Interviewer: The target is an HTH TetR-type domain-containing protein from Bacteroidota: MENTNFNTNQQAETRNRIIDAFIEHVLETGKPPVSVYKFAQSLGIPEEEFYRYFTSFQGVKGAVWERIFDETFAMMHAQEVYQSYSAKEKLLSFYYTWIEVLKKNRSYQLALYEGHADFKKVTPQEVRSFRDKFRNFAKGIIQEGKANDEIVDRKYISDKYDEALWLETLFVFQFWLKDTSVSFEKTDVAIEKSVRLTFDLIGRTAVDSFVDLAKFLFQSK

The starting binder is a nanobody, numbered sequentially along its chain: DVQLVESGGGLVQPGGSLRLSCAASGFTFDDIAMGWFRQAPGKEREFIGAIIRGSNFVYYAVSEKGRFTISRDNSKNTLYLQMNSLRPEDTAVYYCAANDYLGLLKSPERADYWGQGTLVTVSS

Predicted structure:
Amino acid sequence: MENTNFNTNQQAETRNRIIDAFIEHVLETGKPPVSVYKFAQSLGIPEEEFYRYFTSFQGVKGAVWERIFDETFAMMHAQEVYQSYSAKEKLLSFYYTWIEVLKKNRSYQLALYEGHADFKKVTPQEVRSFRDKFRNFAKGIIQEGKANDEIVDRKYISDKYDEALWLETLFVFQFWLKDTSVSFEKTDVAIEKSVRLTFDLIGRTAVDSFVDLAKFLFQSK
Amino acid sequence: DVQLVESGGGLVQPGGSLRLSCAASGFTFDDIAMGWFRQAPGKEREFIGAIIRGSNFVYYAVSEKGRFTISRDNSKNTLYLQMNSLRPEDTAVYYCAANDYLGLLKSPERADYWGQGTLVTVSS
Repeated sequence: MENTNFNTNQQAETRNRIIDAFIEHVLETGKPPVSVYKFAQSLGIPEEEFYRYFTSFQGVKGAVWERIFDETFAMMHAQEVYQSYSAKEKLLSFYYTWIEVLKKNRSYQLALYEGHADFKKVTPQEVRSFRDKFRNFAKGIIQEGKANDEIVDRKYISDKYDEALWLETLFVFQFWLKDTSVSFEKTDVAIEKSVRLTFDLIGRTAVDSFVDLAKFLFQSK
Repeated sequence: DVQLVESGGGLVQPGGSLRLSCAASGFTFDDIAMGWFRQAPGKEREFIGAIIRGSNFVYYAVSEKGRFTISRDNSKNTLYLQMNSLRPEDTAVYYCAANDYLGLLKSPERADYWGQGTLVTVSS
């Protein structure tokens, strides 16, 4: 039905208006809205219209994170050269693009997460969609890296590479939140050094050559 | 000693294309961060884009909308800037720069090494 197409477009537009207004509220006041009723009224929509898309402001926070991932992913793939990148280069592209997306609304991230979030203990519910999308992305680049011999398939360890990359992603986020350097240049350094270290560890490295030498020496006994 | 030598500048008509080269010597190409900057008359040096140390990933300035492409050729120790759809506003001296500590060189204040610059003039 033609009404189904219009309703889908109107629903996406209204959902985006709610997300945009939520971000703006946090940017202006430094905290999330308290009342769904007052928030919907300020948008000129009935409160029941909000509940067609979200059950709470927690759900809106989740949608903000999902938008951040989707924008990052779209910006990466808009570059023709992206498809020719190695796994390391695709991860670099993700982190540098993601930080550019985050920078647009740094005060939003500070208001919600500076000094009050402990992602190490429990990943907040609103981050789960972002994490799941990131882990799918990470699994894809790990598989590509293994196929191209950039990433070594190490029994019992390779299954954890995507989880390790997620922990690296949390490190980058928390580093950026605390970064007070001009233009966040320390975050840029942290990204390059941490990604280089990661790929030194999961790729063929001096560690592998040391193991080869040790095996040889034990055989020569 | 690290040395950077730009070439490929010149006069070009609006809508034209130009490829700049930066020949680098005195280092292992994978060990330094390199980038392109430009300085229009009466303006400060402006970041265009940079290649990440030890990779082919390129970070472009937010203002850049895909007319410029940065690449490298490790066999020639050369960084390139391909400029397409040139406009009179692109008239500037173009500089190659490098730093041997940072992974990404975005700020002219952090460049340890500069080339001499090459002039690009875009005019009818």

Where do they meet?

Designer: At a mostly helical site, where the target's Tyr85, Leu92 and Tyr96 offer a hydrophobic surface alongside acidic Glu89, Glu185, Asp188 and Glu192. The nanobody reaches it with CDR2 and CDR3. All structures and binding outcomes here are computed, and none has been measured.

Interviewer: With the starting design as the template, what does I52L/F57Y/R110Q do?

Designer: Predicted binding is greatly reduced, and no reliable pose emerges. In the template, binder Ile52 and Phe57 both rest against the target's Leu92 and Tyr96, while binder Arg110 forms a salt bridge with target Glu185. The substitutions may disturb either region.

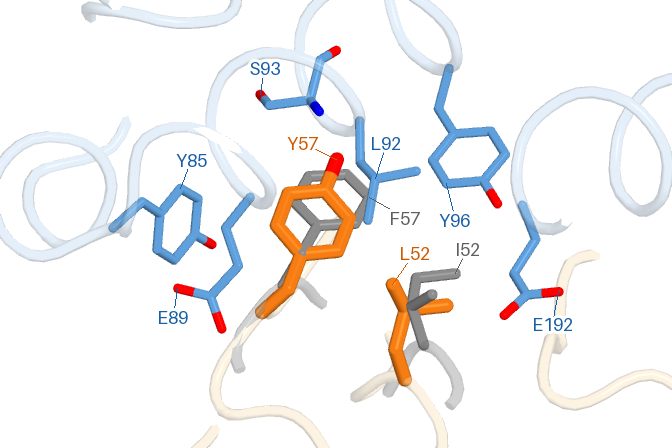
F57Y and I52L near target Tyr85, Leu92 and Tyr96, with old side chains gray, new ones orange and target residues blue. These views use one predicted model apiece and draw its polar contacts as dashes; the text follows the consensus of the predictions, so the two can differ.

Interviewer: And S55N/Y101S/G103E/R110E?

Designer: It comes out far behind in the prediction, without a dependable pose. Binder Gly103 normally grazes target Glu192, and Arg110 pairs with target Glu185. Glutamates there would face acids, so repulsion is a plausible cause.

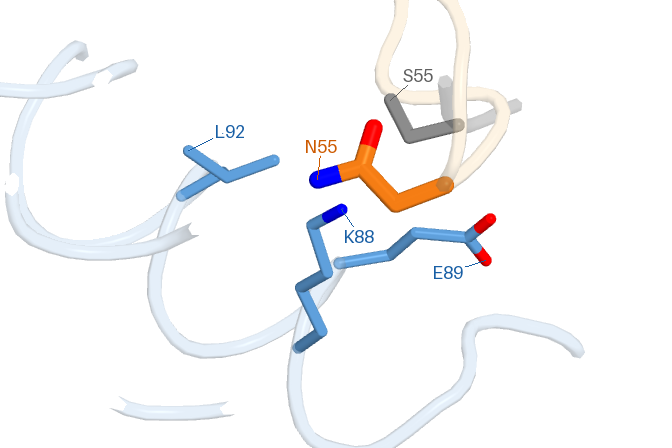
S55N laid onto the template's pose, beside target Lys88, Glu89 and Leu92.

Interviewer: What about I52L/G54N/V58Y?

Designer: This mutant scores far below the template and cannot be placed with confidence. Binder Val58 originally hydrogen-bonds through its backbone to target Tyr85, and Gly54 brushes target Lys88. Glycine allows unusual backbone angles, so replacing it along with two nearby residues might reshape CDR2.

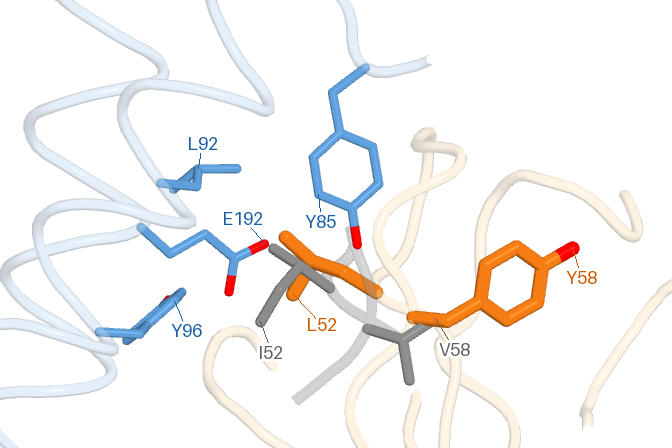
I52L and V58Y with target Tyr85, Leu92, Tyr96 and Glu192.

Interviewer: How does N56S/F57K/Y101V/L104S fare?

Designer: Predicted affinity is much lower, and the pose is uncertain. Binder Phe57 and Leu104 both lie against target Tyr96 in the template. A charged lysine and a small serine probably cover that aromatic surface poorly.

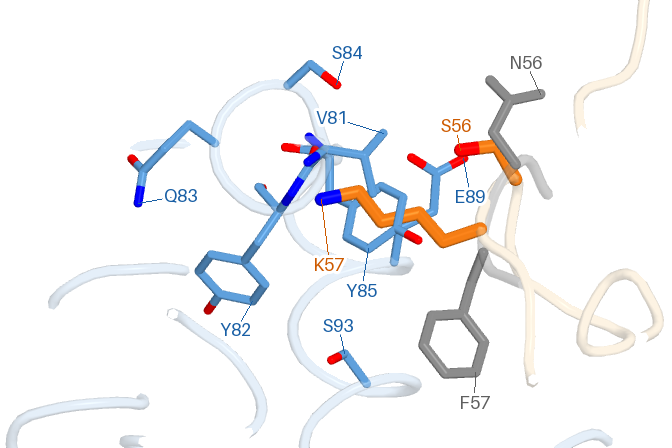
F57K and N56S overlaid on the template's pose, near target Tyr85, Glu89 and Ser93.

Interviewer: What happens with I52Y/S55Y/L104Y/R110A?

Designer: It is predicted to diminish binding sharply, leaving no trustworthy pose. Three bulky tyrosines may crowd the target around Glu89, Leu92 and Tyr96, and alanine cannot keep the salt bridge to its Glu185.

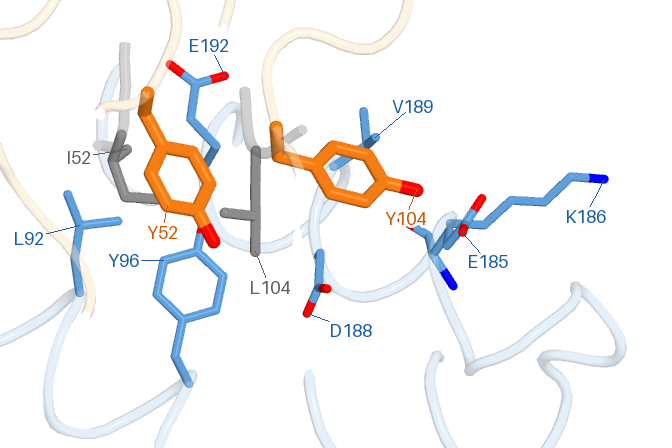
L104Y and I52Y among target Leu92, Tyr96, Asp188 and Glu192.

Interviewer: And L102F alone?

Designer: Predicted binding is essentially unchanged, so the template stays. Binder Leu102 only skims target Val189, whereas phenylalanine settles against it, and binder Arg53 adds packing with target Glu192. The extra contact brings no clear advantage.

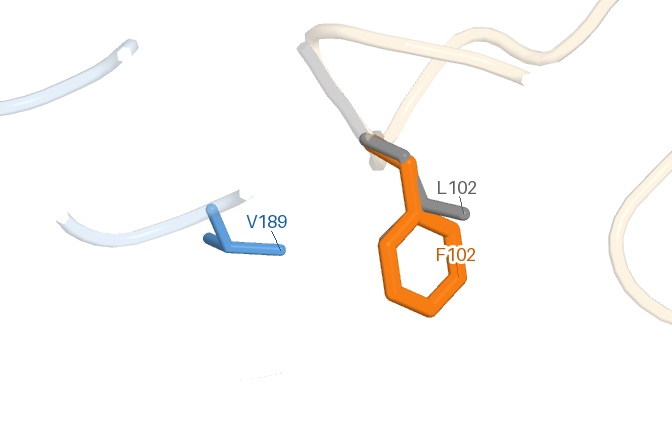
L102F beside target Val189.

Interviewer: What does F57W do?

Designer: It scores far below the template, with no convincing pose. Binder Phe57 nestles among the target's Tyr85, Glu89, Leu92, Ser93 and Tyr96. Since this substitution stands alone, it suggests that the spot depends on phenylalanine's size and shape, beyond simply needing an aromatic ring.

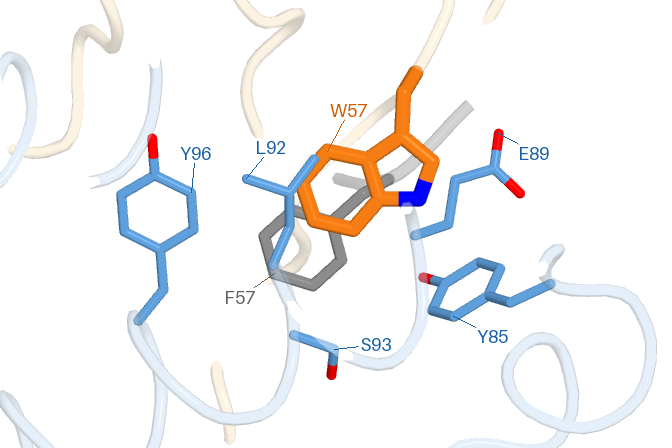
F57W with target Tyr85, Glu89, Leu92, Ser93 and Tyr96.

Interviewer: How about N56L/F57Q/R110K?

Designer: Predicted binding is heavily reduced, and the placement is unreliable. Binder Asn56 bonds to target Glu89 through its backbone, which leucine could in principle also do, and lysine preserves the charge at 110. Losing the Phe57 ring is the likeliest cause, though it is not isolated here.

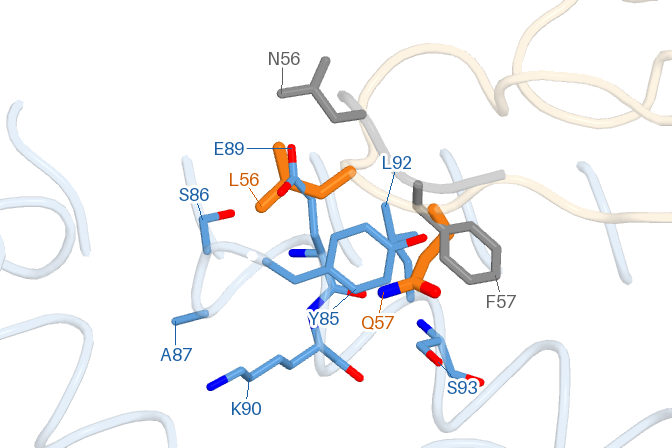
F57Q and N56L superimposed on the template's pose, near target Tyr85, Glu89 and Leu92.

Interviewer: And S55T/N99R/L102F/S107T?

Designer: This mutant comes out ahead in the prediction and becomes the template. Binder Asn99 has no stable partner, but Arg99 forms a salt bridge with target Glu185. Phe102 now lies along the target's Glu192, Lys193 and Arg196, whose side chains offer carbon-rich stems. Thr55 keeps serine's contact with target Glu89, and position 107 still makes no lasting contact.

Nearby, binder Gly103 gains a backbone hydrogen bond to target Glu192, while binder Arg53 loses its salt bridge there. Binder Ile52 trades target Leu92 for Glu192. Because L102F alone is neutral, the new charge pair is an appealing explanation, but the substitutions may act together.

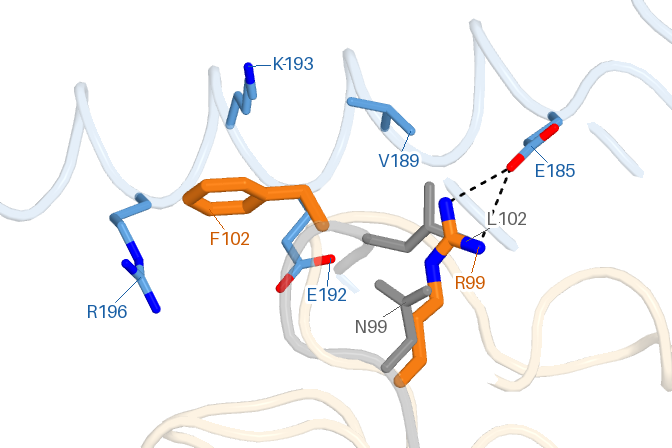
L102F and N99R with target Glu185, Val189, Glu192, Lys193 and Arg196.

Interviewer: What does I52M do on that template?

Designer: Predicted affinity is higher, and methionine is carried forward. Binder Met52 keeps isoleucine's contacts with target Tyr96 and Glu192 and also reaches Leu92. Its longer, flexible chain may fit this surface more easily. The gain comes even though binder Tyr59 loses its hydrogen bond to target Glu100 and its packing against Tyr96.

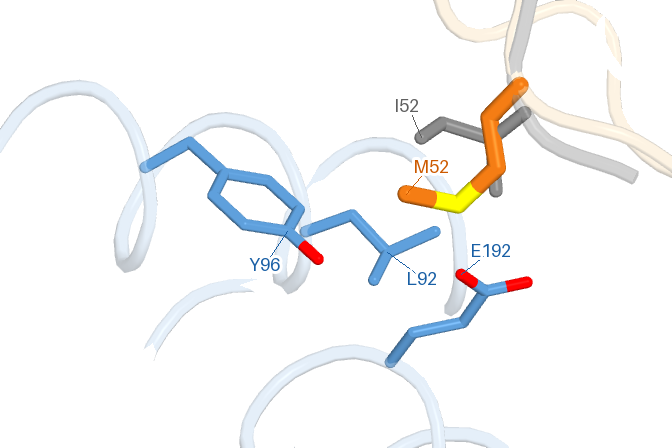
I52M beside target Leu92, Tyr96 and Glu192.

Interviewer: And M52L?

Designer: It scores about level with the template, which keeps Met52. Leucine touches target Leu92 and Glu192 but gives up Tyr96. In this background, reaching Leu92 may matter more than touching Tyr96.

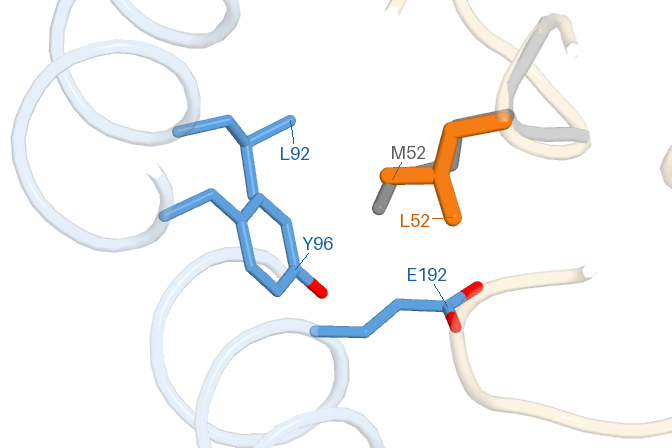
M52L beside target Leu92, Tyr96 and Glu192.

Interviewer: What happens with R99K/L104D/R110K?

Designer: It falls far behind in the prediction. Binder Lys99 fails to keep arginine's salt bridge to target Glu185, while at 110 the salt bridge moves from target Asp188 to Glu185. Binder Asp104 gives up leucine's packing against target Tyr96 and Asp188 and puts a negative charge beside the latter. Repulsion and lost contacts probably both contribute.

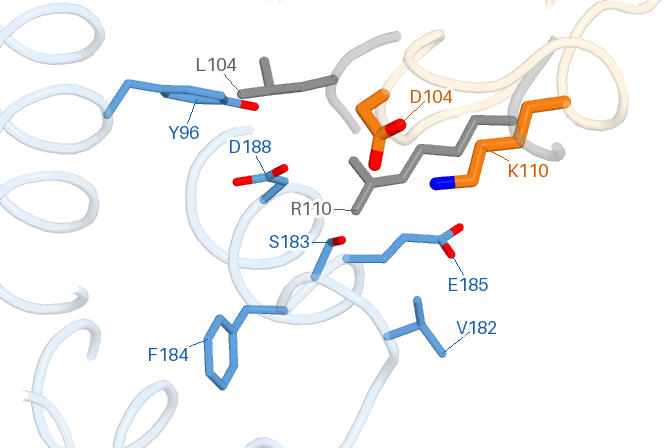
R110K and L104D near target Tyr96, Ser183, Glu185 and Asp188.

Interviewer: How does Y101E/F102I/R110Q fare?

Designer: It is predicted to boost binding, and it becomes the template. Binder Ile102 retains the target's Val189, Glu192 and Lys193 as partners but lets go of Arg196. Glu101 loses tyrosine's contact with target Val189. Gln110 hydrogen-bonds to target Glu185, replacing arginine's packing there, its salt bridge to Asp188 and its bond to the Ser183 backbone. These are mostly losses, so the contacts do not explain the gain.

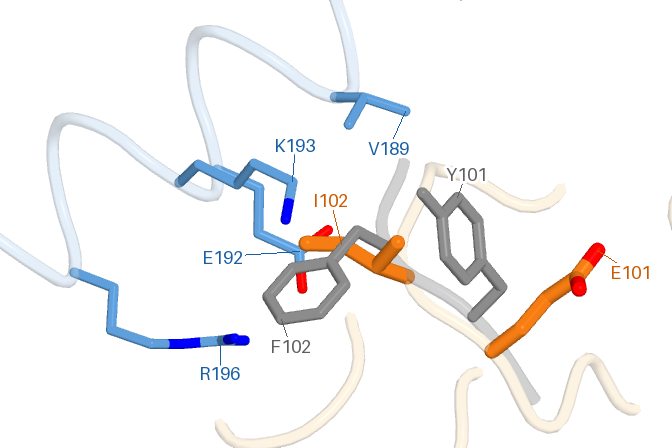
F102I and Y101E with target Val189, Glu192, Lys193 and Arg196.

Interviewer: What about T55N/I102L/L104F?

Designer: Predicted affinity is much lower, so the template stands. All three positions keep their partners, but target Tyr96 loses contact with binder Met52 and meets binder Tyr59 and Lys106 instead. The larger Phe104 might disturb the fit there, though the contacts give no clear cause.

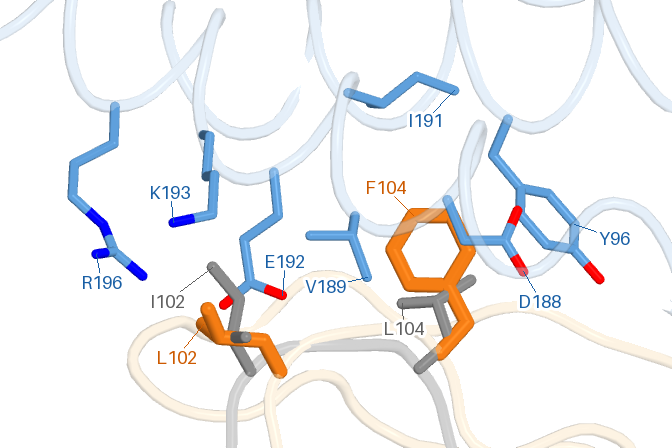
I102L and L104F among target Tyr96, Asp188, Val189, Glu192 and Lys193.

Interviewer: Which design is best overall?

Designer: The one carrying I52M/S55T/N99R/Y101E/L102I/S107T/R110Q, which scores far above the start and has a confidently predicted interface: DVQLVESGGGLVQPGGSLRLSCAASGFTFDDIAMGWFRQAPGKEREFIGAIMRGTNFVYYAVSEKGRFTISRDNSKNTLYLQMNSLRPEDTAVYYCAARDEIGLLKTPEQADYWGQGTLVTVSS

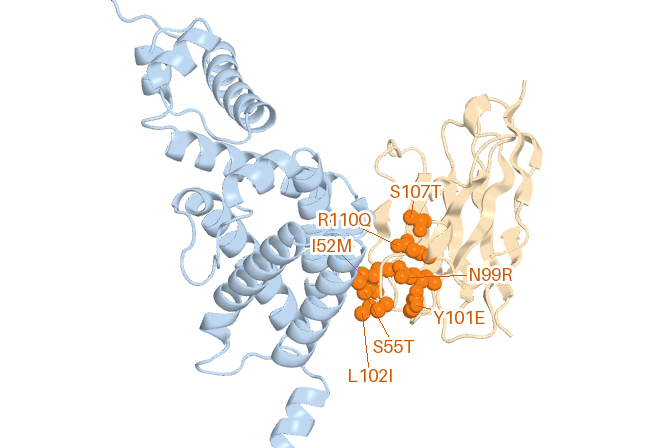
The final complex, with the target pale blue, the binder pale orange and side chains that differ from the start as orange spheres.

Interviewer: So what does this target want from a binder?

Designer: The predictions favor well-fitted hydrophobic side chains over the target's Tyr85, Leu92 and Tyr96: phenylalanine at binder position 57, methionine or leucine at 52 in the later background, and leucine at 104. Binder Ile102 extends the packing to target Val189 and Lys193.

Against the acids, the favored design pairs binder Arg99 and Gln110 with target Glu185, Lys106 with target Asp188, and Arg53, once again, with target Glu192. The binder's backbone adds hydrogen bonds at 56, 58 and 103.

The predictions argue most directly against replacing Phe57. They also disfavor changing Leu104 or placing acids opposite the target's acids, although that evidence comes only from combined substitutions.